# Mutating a minibinder against a DUF2262 protein

The target was a DUF2262 domain-containing protein from Oscillospiraceae.

Target sequence: MGHFVSIRGWIECEEGDIIFIKEIMDNFCRNYTKHFIKEETKKLYQKGWQIPNEFINWSAYIFYGADIREYHTDFIKDQIIAIAASNKEIEGYFHVDDDEGNIKVSWKLYKGELIVSERK

Starting minibinder: SRREVILARVKSNPALSSMKELLKRYAGGDPEKVERALAIAYSSRDDDALEAAAREAGFSPSVTRAAKVLRRLFRRQ

Structure prediction before any mutation:
Amino acid sequence: MGHFVSIRGWIECEEGDIIFIKEIMDNFCRNYTKHFIKEETKKLYQKGWQIPNEFINWSAYIFYGADIREYHTDFIKDQIIAIAASNKEIEGYFHVDDDEGNIKVSWKLYKGELIVSERK
Amino acid sequence: SRREVILARVKSNPALSSMKELLKRYAGGDPEKVERALAIAYSSRDDDALEAAAREAGFSPSVTRAAKVLRRLFRRQ
Repeated sequence: MGHFVSIRGWIECEEGDIIFIKEIMDNFCRNYTKHFIKEETKKLYQKGWQIPNEFINWSAYIFYGADIREYHTDFIKDQIIAIAASNKEIEGYFHVDDDEGNIKVSWKLYKGELIVSERK
Repeated sequence: SRREVILARVKSNPALSSMKELLKRYAGGDPEKVERALAIAYSSRDDDALEAAAREAGFSPSVTRAAKVLRRLFRRQ
């Protein structure tokens, strides 16, 4: 049994952000080489993204939910960092916990940054 | 050289490498535009400076947005 991290949360954006966010996600799946992640594994982890096909009024909410190998955390985290950096108006929040009790943090997208905070 | 430093940073960092490939696609594969955008992203102190340099260089909105991401990634070190 390996060390796993649970990543789950949401990103609030506008319709115009969706295309660029999808391109970041697709590009990371194709071109991310850190940790020698197999192509199949990257495709599996990307299934944790849930992107709406239609919008309700002016906002879109994108969700992520998956348990992944702890040593692959940066594959998802770096995507979220890139998404936050692409538009200061994008907001979001994620809970990130590991299965060994060593990691219990939040990731908050705010004003172009990803802010990591410990949770009690 | 500065160019060599930038390219080494990009090569060694998967997030920078990934975003450089997206930048290349937005730039239509133009290596001079990619090099200029990377240099602007590496040297700009904030988003306002980057936007001014991108406007002067005639960058599209897509190239500019990718450069903003690259600037933040360069600064994480």

Every structure here was generated by a model, and every effect on binding was computed from those structures rather than measured.

## The middle of helix 2

The first candidate was Leu22→Phe, in the binder's second helix, where the leucine lay against target Phe20, Glu23, Ile24 and Asn27. It ranked far worse than the starting design, which remained the template for further mutations. The model could not place this binder reliably, perhaps because a rigid ring was too bulky for the space that leucine filled.

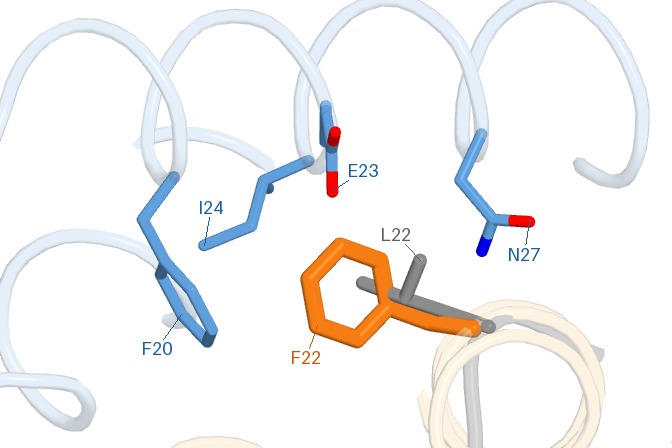
Leu22→Phe beside target Phe20, Glu23, Ile24 and Asn27, with the old side chain in gray, the new one in orange and target residues in blue. In every panel, a dashed line is a polar contact in that particular model; the text goes by what most predictions agree on, which may be fewer bonds.

Met19→Gln put a polar amide in place of a methionine that rested on target Phe28. The mutation was predicted to destabilize the complex severely, and no dependable binding geometry emerged. Glutamine is about as long as methionine, but its amide needs hydrogen-bond partners that this greasy patch probably could not supply.

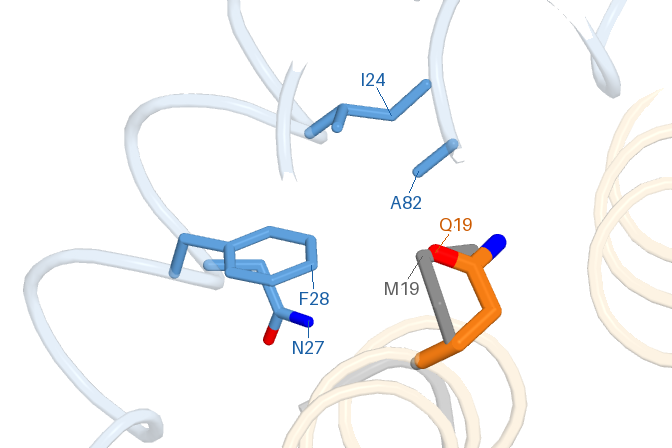
Met19→Gln with target Ile24, Asn27, Phe28 and Ala82.

Leu22→Tyr offered another ring to the surface formed by target Phe20, Glu23, Ile24 and Asn27. The calculation strongly disfavored it and left the binder's position uncertain. Tyrosine and phenylalanine fared alike, which suggested that the ring itself was the obstacle, with or without a hydroxyl.

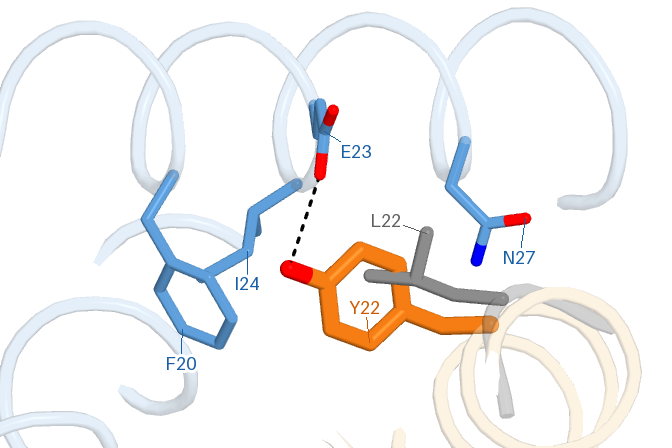
Leu22→Tyr with target Phe20, Glu23, Ile24 and Asn27.

## Helices 5 and 2, from target Ala85 to Phe28

On binder helix 5, Lys68→Val replaced a lysine that only grazed target Ala85. The result was a large predicted loss, with no trustworthy arrangement of the two proteins. So marginal a contact did not explain the drop. Valine branches close to the backbone and may have suited this stretch of helix less well than lysine.

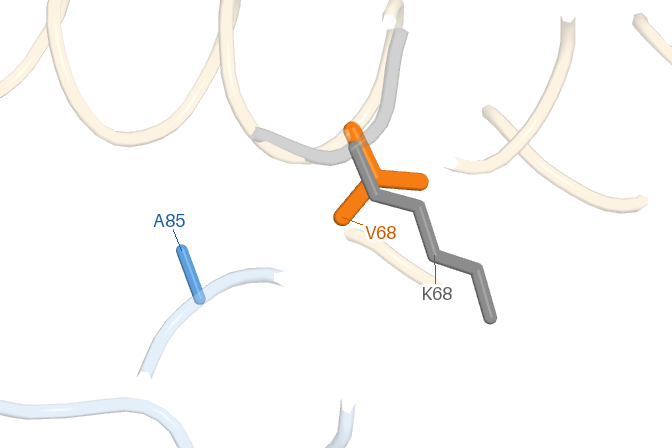
Lys68→Val near target Ala85, with the variant laid onto the template's pose.

Arg65→Phe exchanged an arginine that formed a salt bridge with target Asp17, leaned on Phe20 and Ser86, and hydrogen-bonded to the side chain and backbone of Ser86. The candidate ranked worse, and its placement was unresolved. Phenylalanine could in principle stack against Phe20, but it cannot make those polar interactions, and their absence was the likely cost.

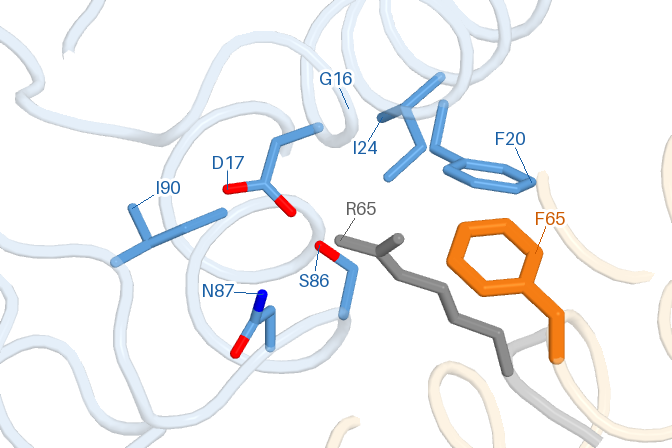
Arg65→Phe among target residues including Asp17, Phe20 and Ser86.

Back on helix 2, Met19→Phe set an aromatic ring where methionine had met target Phe28. This ranked far worse, and the model settled on no convincing complex. With both a polar amide and a hydrophobic ring disfavored, the position seemed to need methionine's slim, flexible shape as well as its nonpolar character.

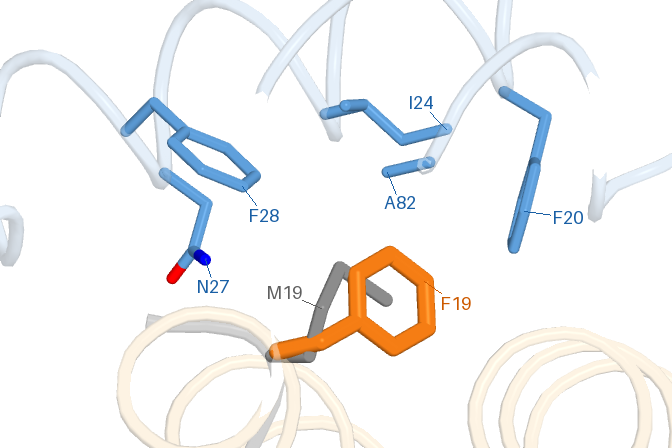
Met19→Phe with target Phe20, Ile24, Asn27, Phe28 and Ala82.

Leu16→Ile altered a helix 2 residue that had no consistent contact with the target. It was predicted to stabilize the complex, and the candidate became the template. The isoleucine made no lasting contact either, but nearby binder Ser18 gained a hydrogen bond to target Asn27. A change in the binder's own packing may have adjusted how the helix faced its partner.

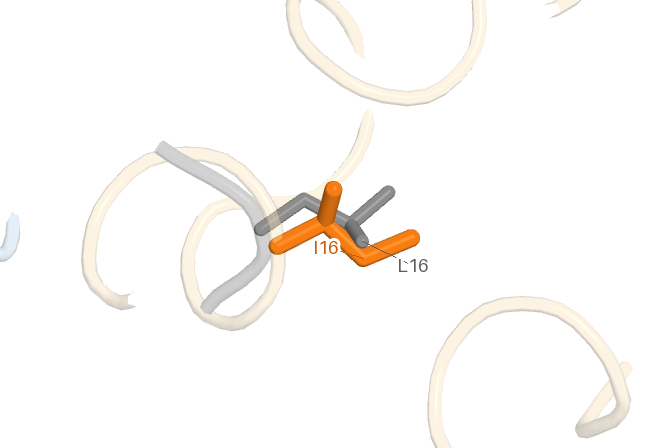
Leu16→Ile, with no target residue close enough to be drawn.

Ser18→Asn enlarged that serine, which touched target Phe28 and hydrogen-bonded to Asn27 through both backbone and side chain. The modelled interaction became much weaker. Asparagine kept those contacts, but its neighbors rearranged: binder Pro14 traded target Tyr32 for Asp78, binder Ala15 traded Phe28 and Asp78 for Ile81, and binder Met19 picked up Ile24. The larger residue may have nudged the start of the helix into a poorer fit.

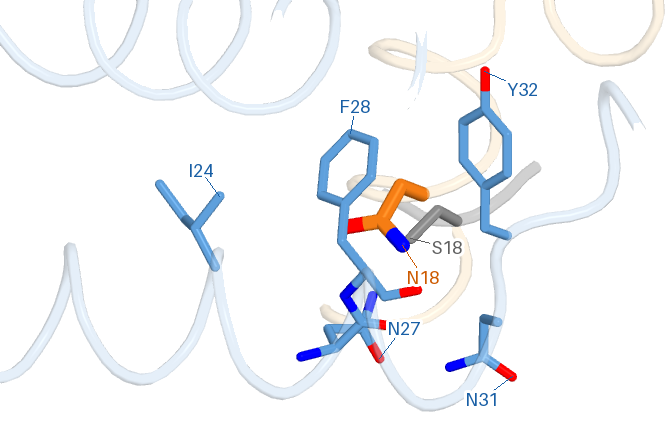
Ser18→Asn with target Ile24, Asn27, Phe28, Asn31 and Tyr32.

Lys68→Ile returned to the helix 5 lysine at the edge of target Ala85. It was heavily disfavored. Isoleucine likewise only brushed Ala85, while binder Ala15 lost contact with target Phe28 and binder Arg25 lost its salt bridge to target Glu23. Valine and isoleucine both remove a charge and branch next to the backbone, so either feature could have unsettled the binder.

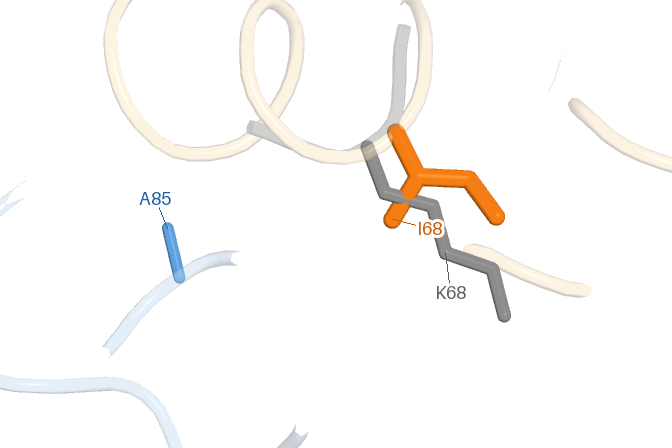
Lys68→Ile beside target Ala85.

## Helix 2 near target Asp78 and Asn31

Ala15→Val added bulk to a small side chain that sat against target Phe28 and Asp78. This brought a large predicted gain and was carried forward alongside Ile16. Valine nestled against target Asp78, Ile81 and Ala82, probably filling nonpolar space that alanine had left open. Elsewhere, binder Met19 moved from target Phe28 to Ile24, binder Leu73 reached Ala85, binder Arg76 switched from Ile81 to Glu113, and binder Val69 let go of Ala82. Some of the gain may have come from that wider resettling.

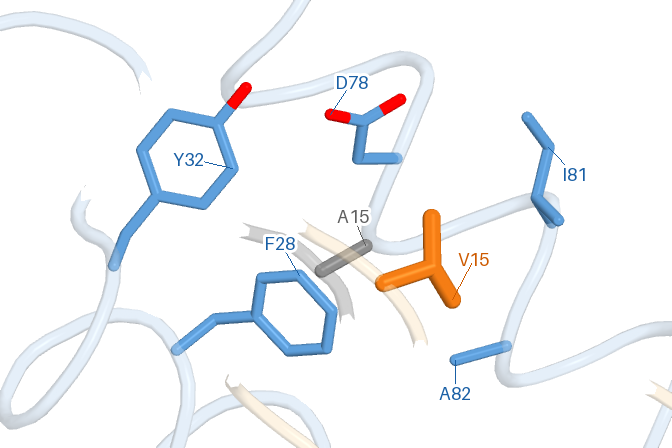
Ala15→Val with target Phe28, Tyr32, Asp78, Ile81 and Ala82.

Ser18→Asn was then applied to this template, where the serine still bonded to target Asn27 and touched Phe28. The ranking was essentially unchanged, and serine stayed. Asparagine added packing against Asn27 and a hydrogen bond to its backbone, while the backbone of binder Leu22 lost its bond to that residue. A mutation that had been costly beside Ala15 was thus tolerated beside Val15, possibly because valine held the helix more firmly in place.

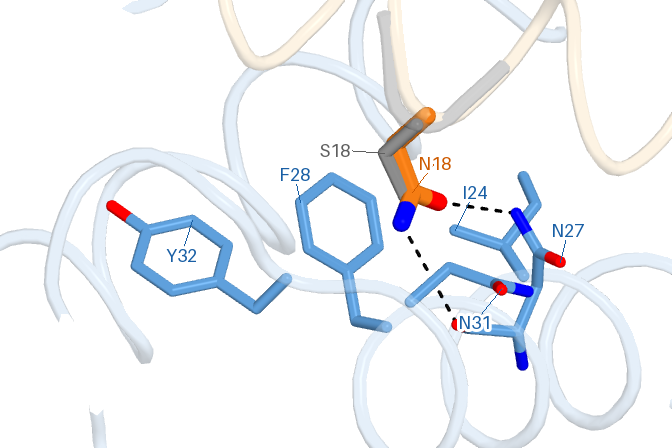
Ser18→Asn among target Ile24, Asn27, Phe28, Asn31 and Tyr32.

Glu21→Gln removed the negative charge from a side chain lying against target Asn31. The calculation was about indifferent, so the template kept glutamate. Glutamine made the same contact, suggesting that charge mattered little here.

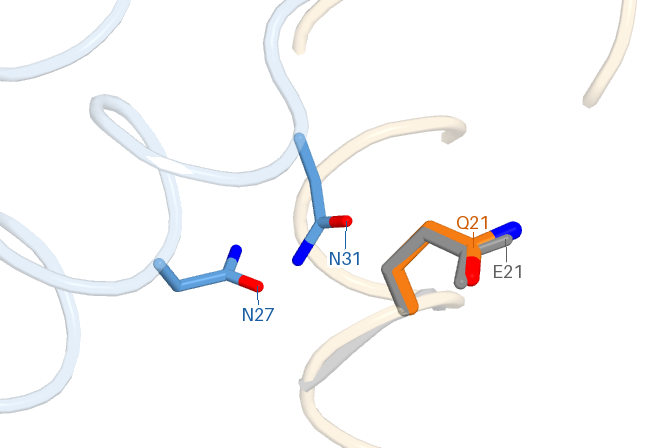
Glu21→Gln with target Asn27 and Asn31.

## Along helix 5

Near the binder's C-terminus, Arg76→Gln replaced an arginine that hydrogen-bonded to the backbone of target Gly112 and rested against Glu113. The modelled interaction got stronger, and Gln76 joined Val15 and Ile16 in the template. Glutamine preserved both contacts, and binder Arg72 now touched Gly112 too. Shedding a positive charge may have helped near the target's Lys77, which had lain close to Arg76 in the starting design.

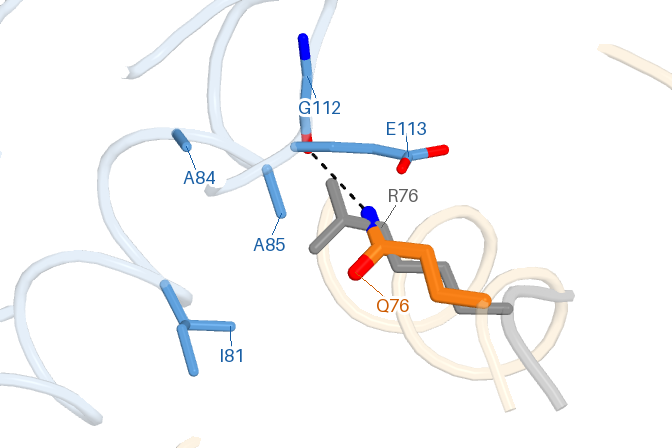
Arg76→Gln with target Ile81, Ala84, Ala85, Gly112 and Glu113.

Ala66→Lys introduced a long, charged side chain where alanine had scarcely reached target Phe20. The candidate ranked far worse and could not be docked with any certainty. Position 66 lies between binder Arg65 and Val69, both partners of Phe20, so lysine may have crowded that patch or forced a charge into nonpolar surroundings.

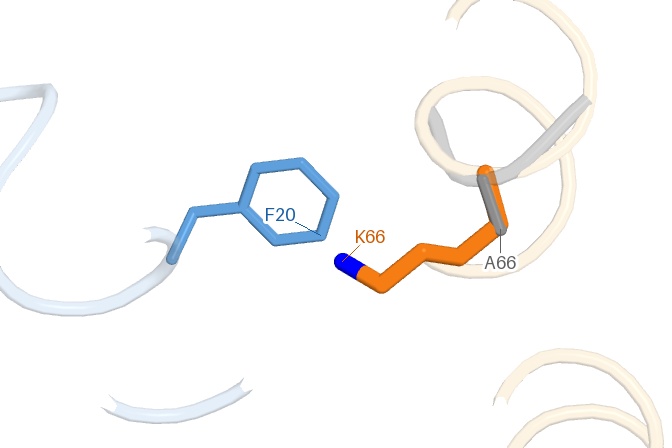
Ala66→Lys near target Phe20, with the variant laid onto the template's pose.

Arg72→His changed a residue that hydrogen-bonded to the backbone of target Ala85 and lay along Ala85, Lys88 and Gly112, close to the lysine's like charge. It was predicted to destabilize the complex. Histidine contacted target Ile81, Ala82 and Ala85, and the binder shifted: its Val15 left Asp78 and Ile81 for Asn27 and Phe28, and its Pro14 left Lys34 for Asn31. Arginine's reach and hydrogen bond apparently outweighed any repulsion from Lys88.

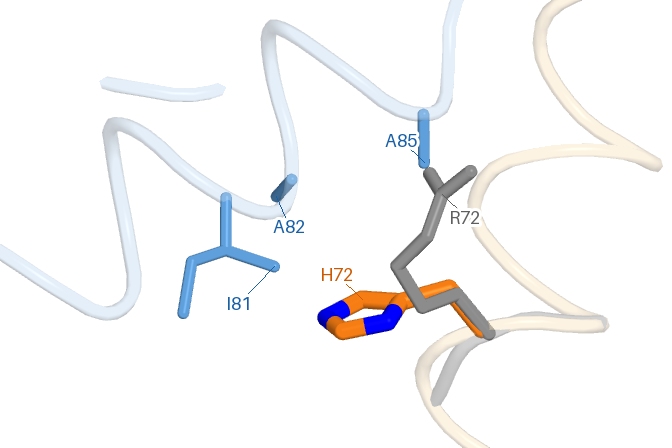
Arg72→His with target Ile81, Ala82 and Ala85, the old binder laid onto the new pose.

## The ends of helix 2

Pro14→Ala replaced the proline that sat against Tyr32 and Lys34 in a target loop. The predicted loss was large. Alanine still touched Lys34 but no longer met Tyr32. Proline rings often pack well against aromatic side chains, and this one may also have stiffened the start of the helix.

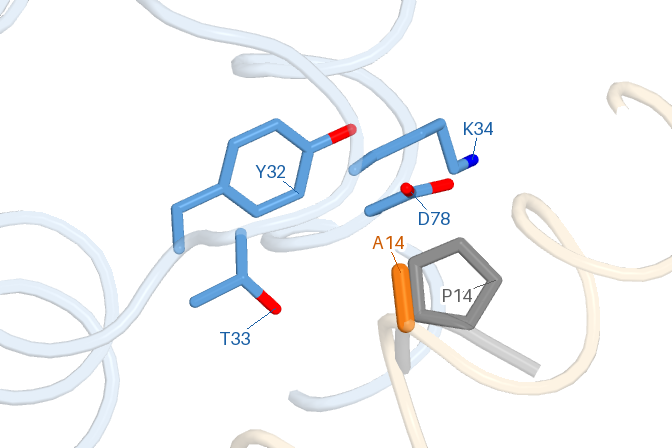
Pro14→Ala with target Tyr32, Thr33, Lys34 and Asp78.

At the other end, Arg25→Leu removed a positive charge that lay near target Arg30 and, in this template, no longer paired with Glu23. The candidate ranked about level with the template and was not kept. Leucine only skimmed Arg30, and binder Arg72 lost its contact with target Gly112. Any relief from repulsion seemed to be small or offset elsewhere.

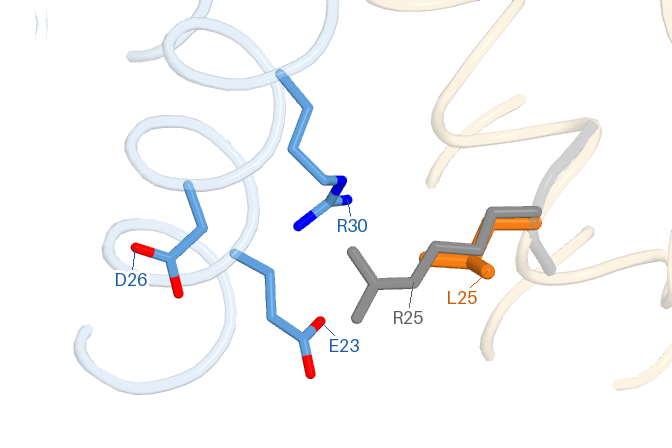
Arg25→Leu with target Glu23, Asp26 and Arg30.

Pro14→Gln presented a longer, polar side chain to proline's partners, target Tyr32 and Lys34. The calculation strongly disfavored it, although glutamine kept both contacts and added a hydrogen bond to the Lys34 backbone, and binder Val10 reached target Ile81. The contacts did not account for this result. Taken with the alanine candidate, it pointed to proline's ring or constrained backbone as the likely asset.

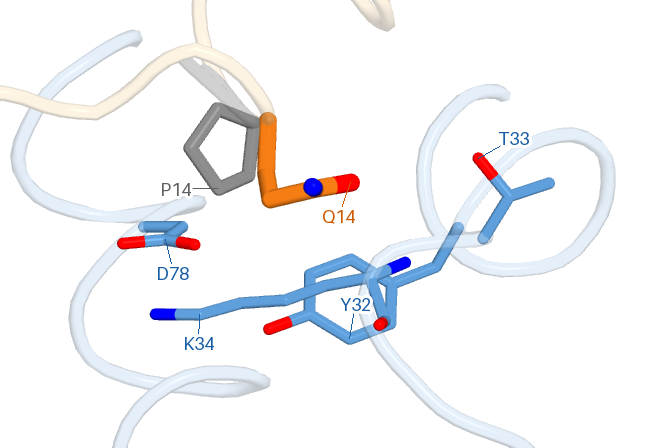
Pro14→Gln with target Tyr32, Thr33, Lys34 and Asp78.

## The whole interface

The best design was Ala15→Val + Leu16→Ile + Arg76→Gln. It ranked far better than the starting design, and its interface was predicted with confidence.

Final minibinder: SRREVILARVKSNPVISSMKELLKRYAGGDPEKVERALAIAYSSRDDDALEAAAREAGFSPSVTRAAKVLRRLFRQQ

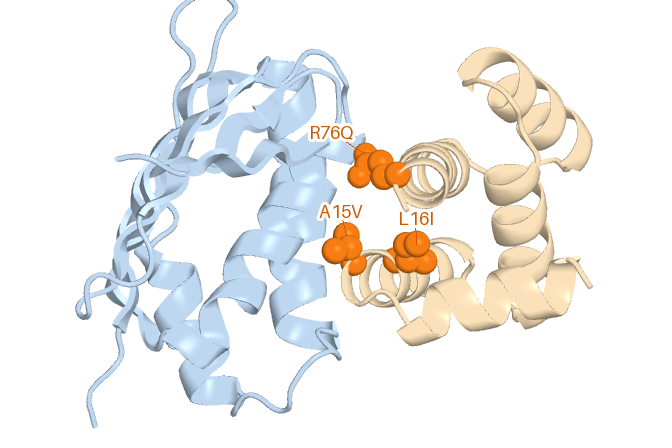
The final complex, with the target in pale blue, the binder in pale orange and the side chains that differ from the start as orange spheres.

The predictions favored a binder that laid two helices against the target, with closely fitted nonpolar residues flanked by polar contacts. On binder helix 2, that meant proline at 14 against the target's Tyr32 loop, valine at 15 against Ile81 and Ala82, flexible methionine at 19 against Ile24 and Ala82, and leucine at 22 against Asn27. Binder Ser18 hydrogen-bonded to Asn27, and asparagine was tolerated there only once Val15 was present. Isoleucine was preferred to leucine at 16 despite having no steady partner on the target.

On binder helix 5, the calculation favored arginine at 65, paired with target Asp17, arginine at 72, bonded to the Ala85 backbone, and neutral glutamine at 76, bonded to the Gly112 backbone. Binder Tyr26, Val69 and Leu73 covered the target surface around Phe20 and Ala85, though none was varied. The charges at binder positions 21 and 25 appeared dispensable.

The changes to avoid, by these predictions, were aromatic rings at binder positions 19, 22 and 65, glutamine at 19, lysine at 66, histidine at 72, valine or isoleucine in place of Lys68, and the loss of Pro14, even to a residue that added a hydrogen bond.